Side-chain swaps in a minibinder against a Winogradskyella DUF4377 protein

The target was a DUF4377 domain-containing protein from Winogradskyella, possibly a single domain of it. The binding site lay across several strands and their adjoining loops, and the binder was a two-helix protein of 79 residues.

Target sequence: MKALFIAIFVGFSLLQEPEVFTLEATFIEYEDETFYFEDKDEKQYAFSSQNEVSKNQFDLTKGDFANKKFKIKYVVETEMDDDDEEYEVFKIISLELLK

Starting binder: NPIEEVAQIIIIIIHFLEIAIELFEEAFRRIQELLEGNSEPSEEERIEYRKIQRKLLKIIVKLKKLKRKLRKILRKLQQ

The predicted pose of the binder on its target:
């Protein structure tokens, strides 16, 4: 009974899709492997990476996209460091240039 | 043992980094309150506050990266 319940719980967890967040914000700069944005409400955002899809759309490490406004889709992933301490990683998965 | 002494120093540095990160995050939140609150800062003040917030955010990101690097070094020293 307990082993079946554990297997069902693990199976359910593996089927969950990551939550995708959407944000409209202006790209400020890429610095120290980090992408900085600001939205219209003056909130600051820092993203750790771009996936391959978003990089093919707009590679923010290249070209001059400073002060361009984007519709951003991103995910929040949890990673483990060497001490099993969890930390959140904000990953850009889609970009659409606005205006 | 010199390797254990280095490891203890790194543990202390990590604790100081944790405190520093908390303080910079508090400063960031305090600036956000000025932007969102009833203080009604001027447009020039808003520009300066956002500039300060961005600097604080960059510092926080760098300190968190340094902390992770130090934890990795610590693990290697304790093998």
């Amino acid at each position: 009974m307990k082993a079946l319940f554990i297997a069902i719980f693990v199976g359910f967890s593996l089927l969950q899709e990551p939550e995708v967040f959407t944000l409209e914000a202006t790209f400020i700069e890429y610095e120290d492997e980090t992408f900085y944005f600001e939205d219209k409400d003056e909130k600051q955002y820092a993203f750790s990476s771009q996936n391959e899809v978003s990089k093919n759309q707009f590679d923010l490490t290249k070209g001059d996209f400073a002060n361009k406004k984007f519709k951003i889709k991103y995910v929040v992933e949890t990673e483990m460091d060497d001490d099993d301490e969890e930390y959140e990683v904000f990953k850009i998965i889609s970009l659409e240039l606005l205006k | 043992n010199p390797i254990e002494e280095v490891a203890q120093i790194i543990i202390i540095i990590i604790h100081f980094l944790e405190i520093a990160i908390e303080l910079f995050e508090e400063a960031f939140r305090r600036i956000q309150e000025l932007l969102e609150g009833n203080s009604e800062p001027s447009e020039e003040e808003r520009i300066e506050y956002r500039k300060i917030q961005r600097k604080l955010l960059k510092i926080i990101v760098k300190l968190k990266k340094l902390k992770r690097k130090l934890r990795k070094i610590l693990r290697k020293l304790q093998q």

All structures and binding changes here were computed from predicted interfaces, and none was measured. Each design was compared with its parent, the best binder up to that point. Swaps always refer to binder residues, and the partners they touched belong to the target.

The first design combined Arg50Ile, Arg54His, Lys58Trp and Lys62Tyr on the second helix. Arg50 had formed salt bridges with the target's Glu38 and Glu42, Arg54 with Glu38, Lys58 with Glu29 and Glu31, and Lys62 with Glu31. In this variant, the predicted hold on the target was far weaker, and no reliable pose emerged. Removing so much positive charge opposite a row of glutamates was the likely cause.

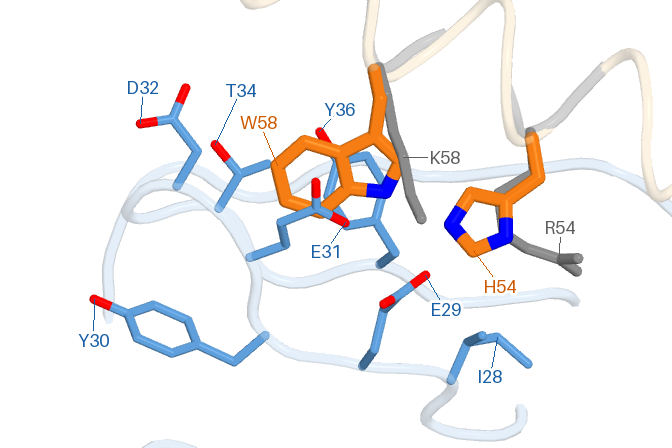
Lys58Trp and Arg54His laid onto the parent's pose near target Ile28, Glu29, Glu31 and Tyr36, with old side chains gray, new ones orange and target residues blue. The close-ups each come from a single predicted structure, whose polar contacts are dashed; the description keeps to bonds found in a majority of the models.

Lys65Arg changed a lysine that paired with the target's Asp32 and hydrogen-bonded to its backbone and to Thr34. The prediction classed the mutant as roughly affinity-neutral. Arginine made the same contacts, suggesting that either long, positive hydrogen-bond donor suited this loop.

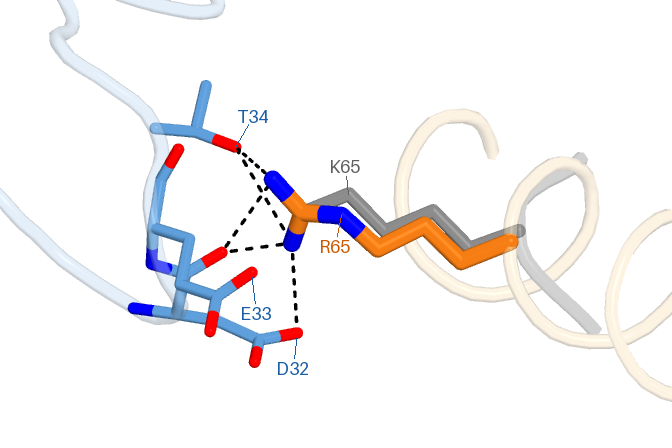
Lys65Arg beside target Asp32, Glu33 and Thr34.

Lys64Gly, Arg75Lys, Lys76Glu and Gln78Arg came together. Of the old residues, only Arg75 had steady contact, resting on the target's Asp82 and hydrogen-bonding to its backbone. This variant was expected to bind more strongly and became the parent. Lys75 stayed against Asp82 without the hydrogen bond, while binder Arg68 gained contact with Asp81. That may have helped, but no single swap could be credited.

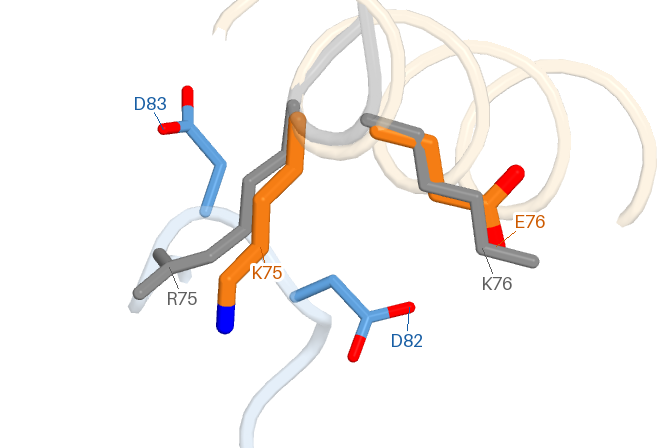
Arg75Lys and Lys76Glu near target Asp82 and Asp83.

Arg68Val shortened a side chain that lay against the target's Asp81 and Tyr87. The modelled hold was weaker. Valine still touched Tyr87 but not Asp81, and the binder also lost its Glu36 salt bridge to Lys43, its Lys65 salt bridge to Asp32 and its Lys72 contact with Asp82. Arginine's reach probably helped seat the helix.

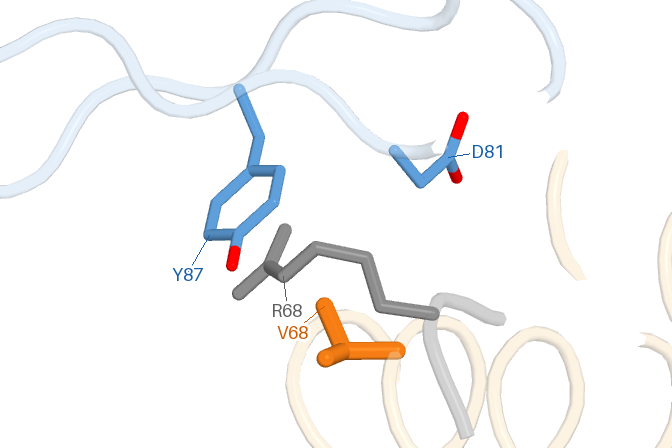
Arg68Val with target Asp81 and Tyr87.

The next design carried Leu35Glu, Gln53Lys, Arg68Lys and Lys72Asn. Leu35 had grazed the target's Glu42, and Gln53 both Glu42 and Gln44, while Arg68 lay on Asp81 and Tyr87, and Lys72 on Asp82. The computed classification was affinity-reducing. Lys53 hydrogen-bonded to the Glu42 backbone and Lys68 to Tyr87, but Lys68 missed Asp81, Asn72 had no lasting partner, and Glu35 sat close to Glu42. Charge repulsion and lost contacts plausibly outweighed the new bonds.

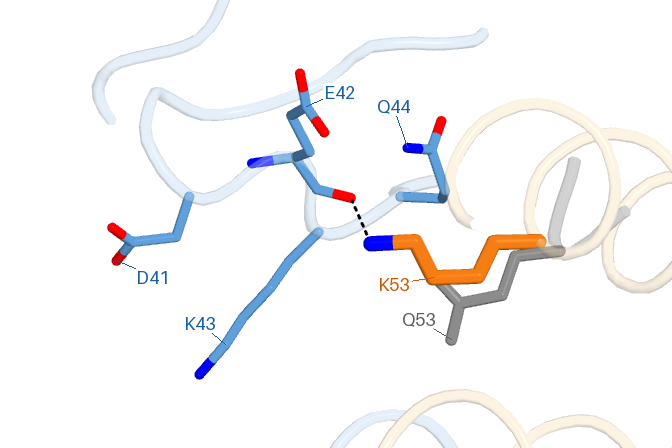
Gln53Lys near target Glu42, Lys43 and Gln44, with the old binder laid onto the new pose.

Gln32Glu altered a first-helix residue that only brushed the target's Glu42 and Lys43. Binding was predicted to be weaker than the parent's. Glu32 formed a salt bridge with Lys43, but binder Arg50 shifted toward Asp41 and Lys43, giving up its bridges to Glu38 and Glu42, and binder Phe28 left Gln44. The new pair apparently cost more than it supplied.

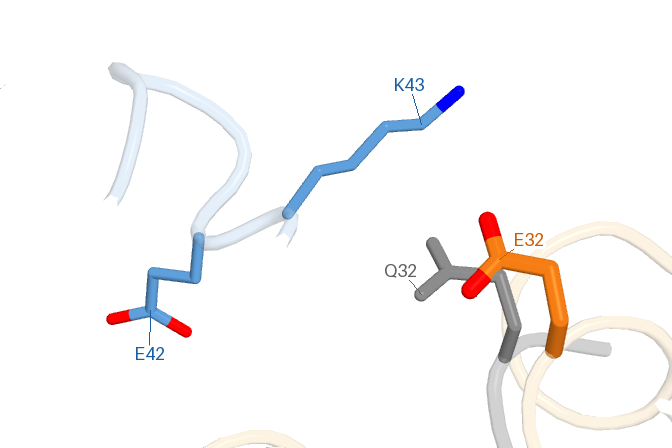
Gln32Glu beside target Glu42 and Lys43.

Leu17Ile and Ile47Glu were combined with the reversions Lys75Arg and Glu76Lys. Only Lys75 had a steady partner, the target's Asp82. The predicted hold was essentially unchanged. Arg75 regained the backbone hydrogen bond to Asp82 with no evident benefit, so either basic residue seemed acceptable there.

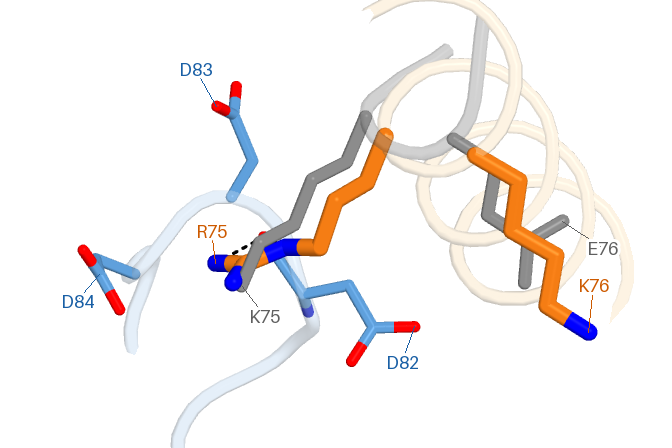
Lys75Arg and Glu76Lys near target Asp82, Asp83 and Asp84.

Arg71His replaced an arginine that formed salt bridges with the target's Asp81, Asp83 and Glu85. The model classed the mutant as affinity-enhancing, and it became the parent. Histidine hydrogen-bonded to Asp81 and sat against all these acids. A compact polar ring may have fitted the acidic cluster better than a long, flexible chain, even without the salt bridges.

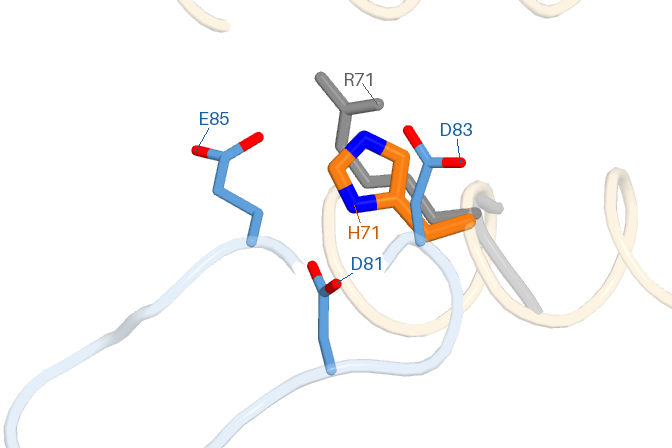
Arg71His among target Asp81, Asp83 and Glu85.

Phe28Ile, Gln32Met, Arg50Tyr and Lys62Leu followed. Phe28 had rested on the target's Gln44, Gln32 had skimmed Asp41 through Lys43, Arg50 had paired with Glu38 and Glu42, and Lys62 with Glu31. Far weaker binding was expected of this variant, which could not be placed with confidence. Tyrosine and leucine cannot balance a carboxylate's charge, a likely part of the loss.

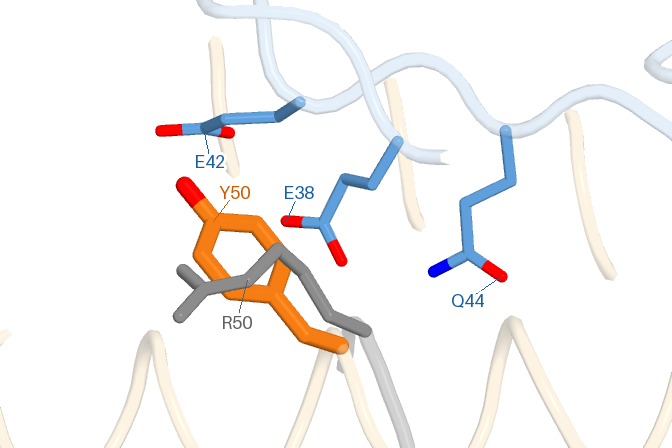
Arg50Tyr with target Glu38, Glu42 and Gln44.

Another design joined Gln32Arg, Arg50Asn, Lys58Phe and Lys72His. Besides Gln32 and Arg50, with the contacts just described, it changed Lys58, which paired with the target's Glu29 and Glu31 and lay on Tyr36, and Lys72, which touched Asp82. Its computed hold was much weaker, with no dependable pose. Positive charge added at binder position 32 apparently could not replace that removed from 50 and 58.

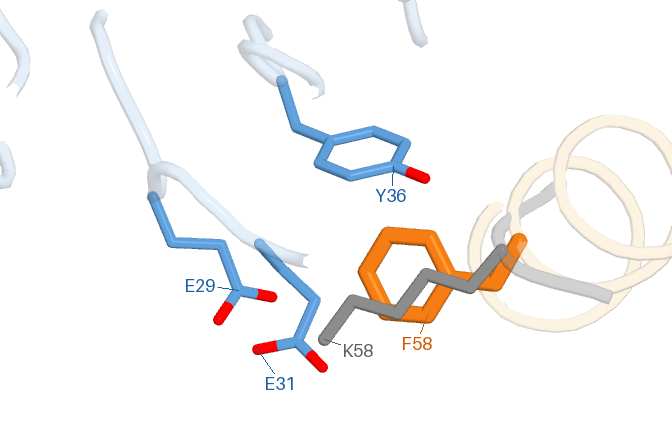
Lys58Phe with target Glu29, Glu31 and Tyr36.

Leu17Ile, Glu36Asp, Ile59Ser and Lys65Arg were tried together. Glu36 had paired with the target's Lys43, and Lys65 had engaged Asp32 and Thr34, while the others had no steady partner. The predicted class was affinity-enhancing, making this the parent. Asp36 and Arg65 kept the same contacts, leaving the gain unexplained. Since Lys65Arg alone had been neutral earlier, the other swaps or the combination may have mattered.

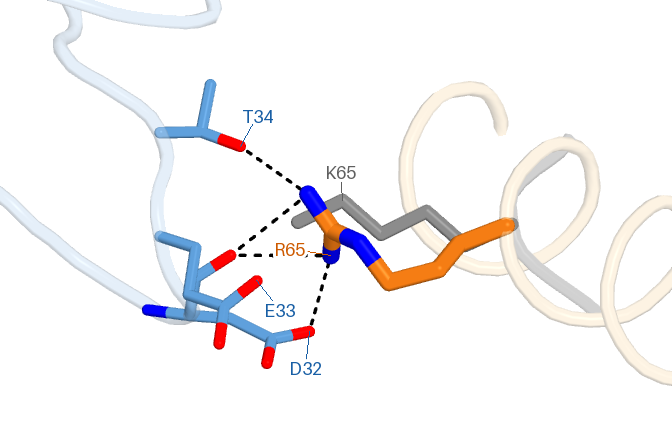
Lys65Arg with target Asp32, Glu33 and Thr34.

Pro2Ile, Ile14Val, His15Glu and Phe24Asn changed first-helix residues with no lasting target contact. The variant was predicted to bind more strongly and was carried forward as the parent. The new residues had no steady partners either, so any effect was presumably indirect, perhaps through the binder's own fold.

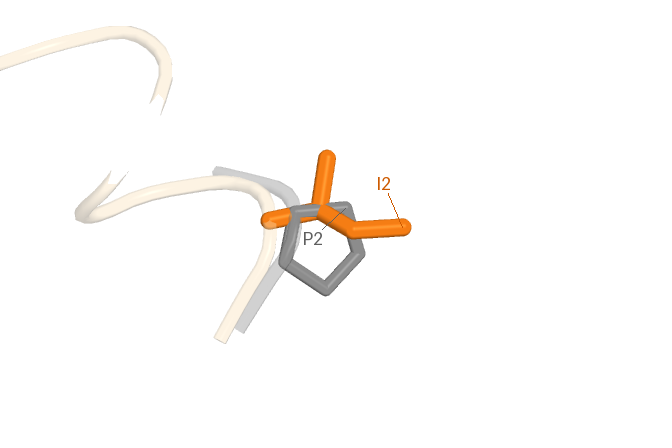
Pro2Ile, with no target residue close enough to draw.

Ile11Glu and Glu40Asp came with the reversions Asp36Glu and His71Arg. Ile11 and Glu40 had no steady contact, Asp36 paired with the target's Lys43, and His71 hydrogen-bonded to Asp81 and touched Asp83. The modelled hold stayed about the same. Glu36 only grazed Lys43, while Arg71 restored salt bridges to Asp81, Asp83 and Glu85. Histidine's earlier advantage may have depended on context or been masked by the other swaps.

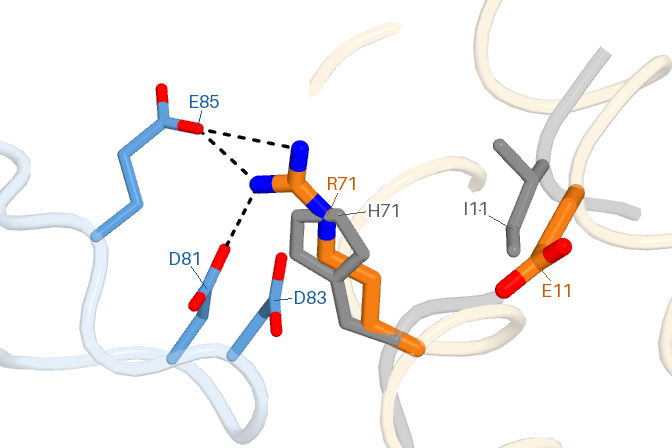
His71Arg and Ile11Glu, shown with target Asp81, Asp83 and Glu85.

Glu18Val, Phe28Leu, Leu57Lys and Arg65Glu made up the next design. Glu18 had sat near the target's like-charged Glu85, Phe28 on Gln44, Leu57 against Tyr36, Gln44 and Ala46, and Arg65 at Asp32 and Thr34. The prediction was strongly affinity-reducing, and the pose was uncertain. Charge in leucine's packing site and an acid facing Asp32 probably overwhelmed any relief from removing Glu18.

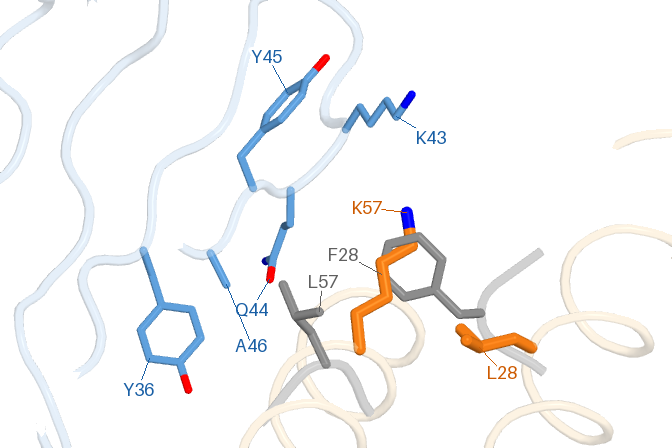
Leu57Lys and Phe28Leu near target Tyr36, Gln44 and Ala46.

Phe28Leu was also tried with Arg54Phe, Lys67Asn and His71Gly. Phe28 had touched the target's Gln44, and Arg54 had rested on Ile28, paired with Glu38 and hydrogen-bonded to Gln44. Lys67 had paired with Glu85, and His71 had bonded to Asp81. Binding was expected to fall far below the parent's. Phe54 lay against Ile28, Tyr36, Glu38 and Gln44, but Leu28 and Asn67 lost their partners and Gly71 only brushed Asp82. Aromatic packing seemingly could not repay the lost interactions.

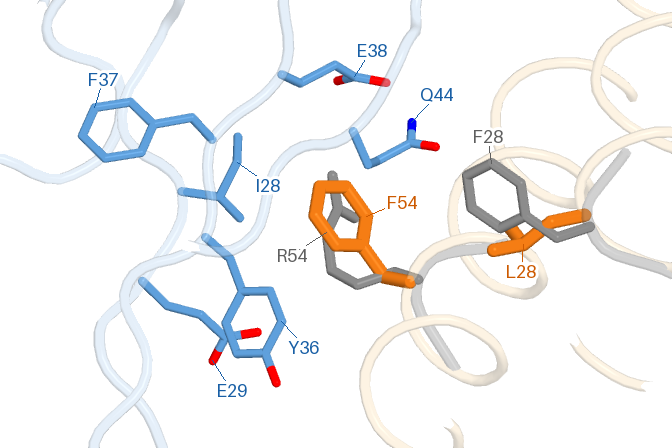
Arg54Phe and Phe28Leu near target Ile28, Tyr36, Glu38 and Gln44.

Ala7Ile enlarged a first-helix residue with no steady target contact. The predicted hold was much like the parent's. Isoleucine also stayed clear of the target, which likely explained the tolerance.

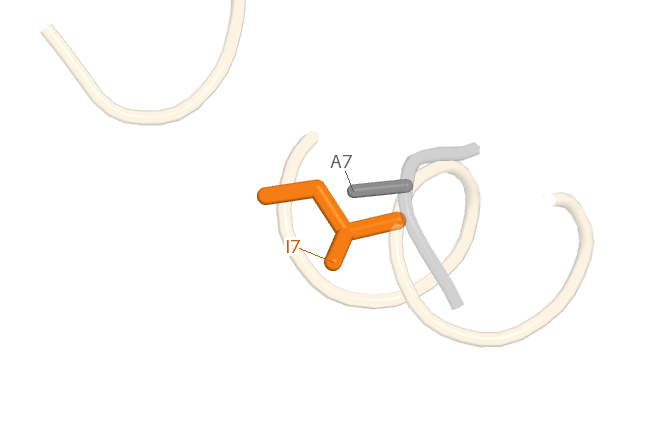
Ala7Ile, with no target residue within drawing range.

Val61Ala trimmed a second-helix side chain that sat against the target's Thr34. The model classed the mutant as strongly affinity-reducing. Alanine made only glancing contact with Thr34 and Tyr36, and the binder lost the contacts of Leu57 with Ala46 and Leu35 with Glu42, plus the Lys62 salt bridge to Glu31. Valine's branched side chain probably set how the helix rested on the strands.

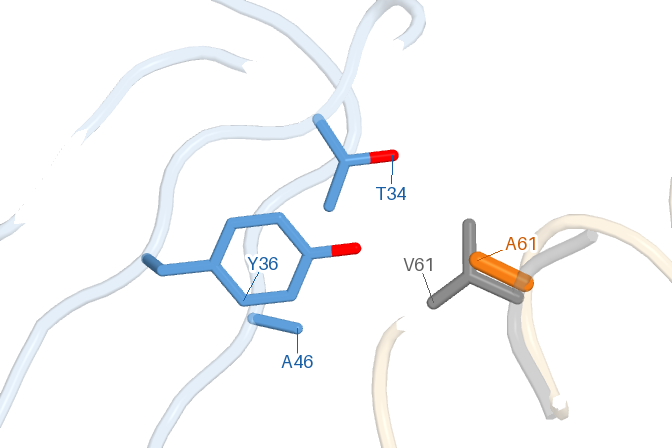
Val61Ala with target Thr34, Tyr36 and Ala46.

Asp36Glu, Arg50Asn, Lys58Leu and Arg65Gln all changed salt-bridging residues. Asp36 had paired with the target's Lys43, Arg50 with Glu38 and Glu42, Lys58 with Glu29 and Glu31, and Arg65 with Asp32. Much weaker binding was predicted, and no trustworthy pose was found. Glutamate at binder position 36 had been tolerated before, so the lost positive charges were the likelier cause.

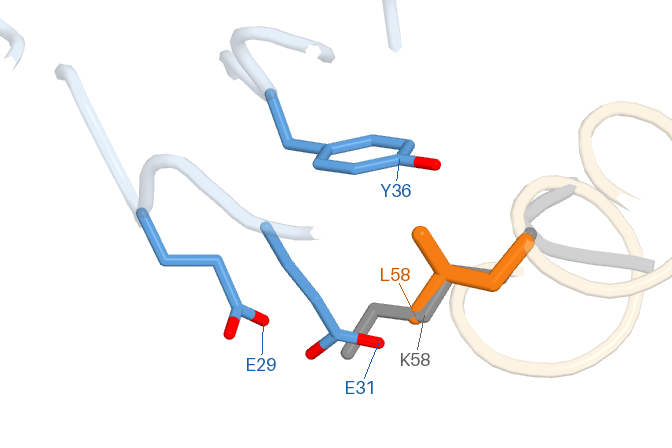
Lys58Leu laid onto the parent's pose near target Glu29, Glu31 and Tyr36.

The best design overall was the one that added Pro2Ile, Ile14Val, His15Glu and Phe24Asn. It inherited Lys64Gly, Arg75Lys, Lys76Glu and Gln78Arg, then Arg71His, then Leu17Ile, Glu36Asp, Ile59Ser and Lys65Arg. Its interface was modelled with confidence, and its predicted binding was far stronger than the starting binder's.

Final binder: NIIEEVAQIIIIIVEFIEIAIELNEEAFRRIQELLDGNSEPSEEERIEYRKIQRKLLKSIVKLGRLKRKLHKILKELRQ

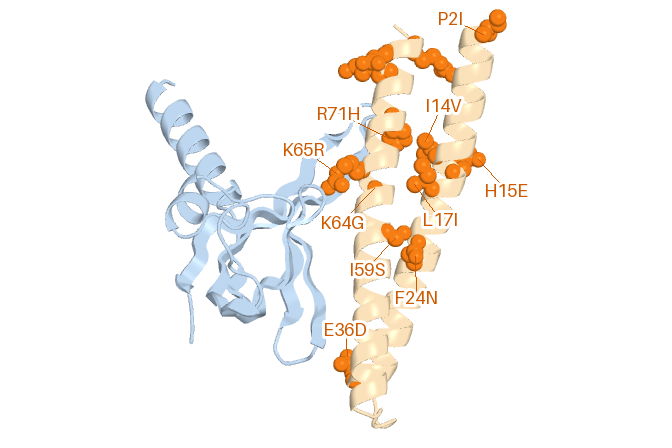
The final complex, with the target pale blue, the binder pale orange and side chains that differ from the start as orange spheres.

The predictions favored a second helix presenting long, positive side chains to this acidic target. Binder Arg46, Arg50, Arg54, Lys58 and Lys62 met the glutamates on the strands, and every design that replaced Arg50 or Lys58 lost its reliable pose, although neither was swapped alone. Amid those charges, binder Leu57 and Val61 supplied nonpolar packing, with valine's bulk supported by a single swap. Farther along the binder, the predictions accepted lysine or arginine at 65 and 75, favored arginine's reach at 68, and allowed histidine or arginine at 71, with an edge to histidine when tested alone. Lys67 and Lys72 also met target acids. On the first helix, the best design kept Phe28 against the target's Gln44 and an acid at 36 facing its Lys43.

The predictions disfavored shrinking binder positions 61 or 68, trading the basic residues for neutral or aromatic ones, and adding acids near the target's Glu42 or Asp32. A new salt bridge or hydrogen bond was no assurance of stronger predicted binding when existing contacts gave way.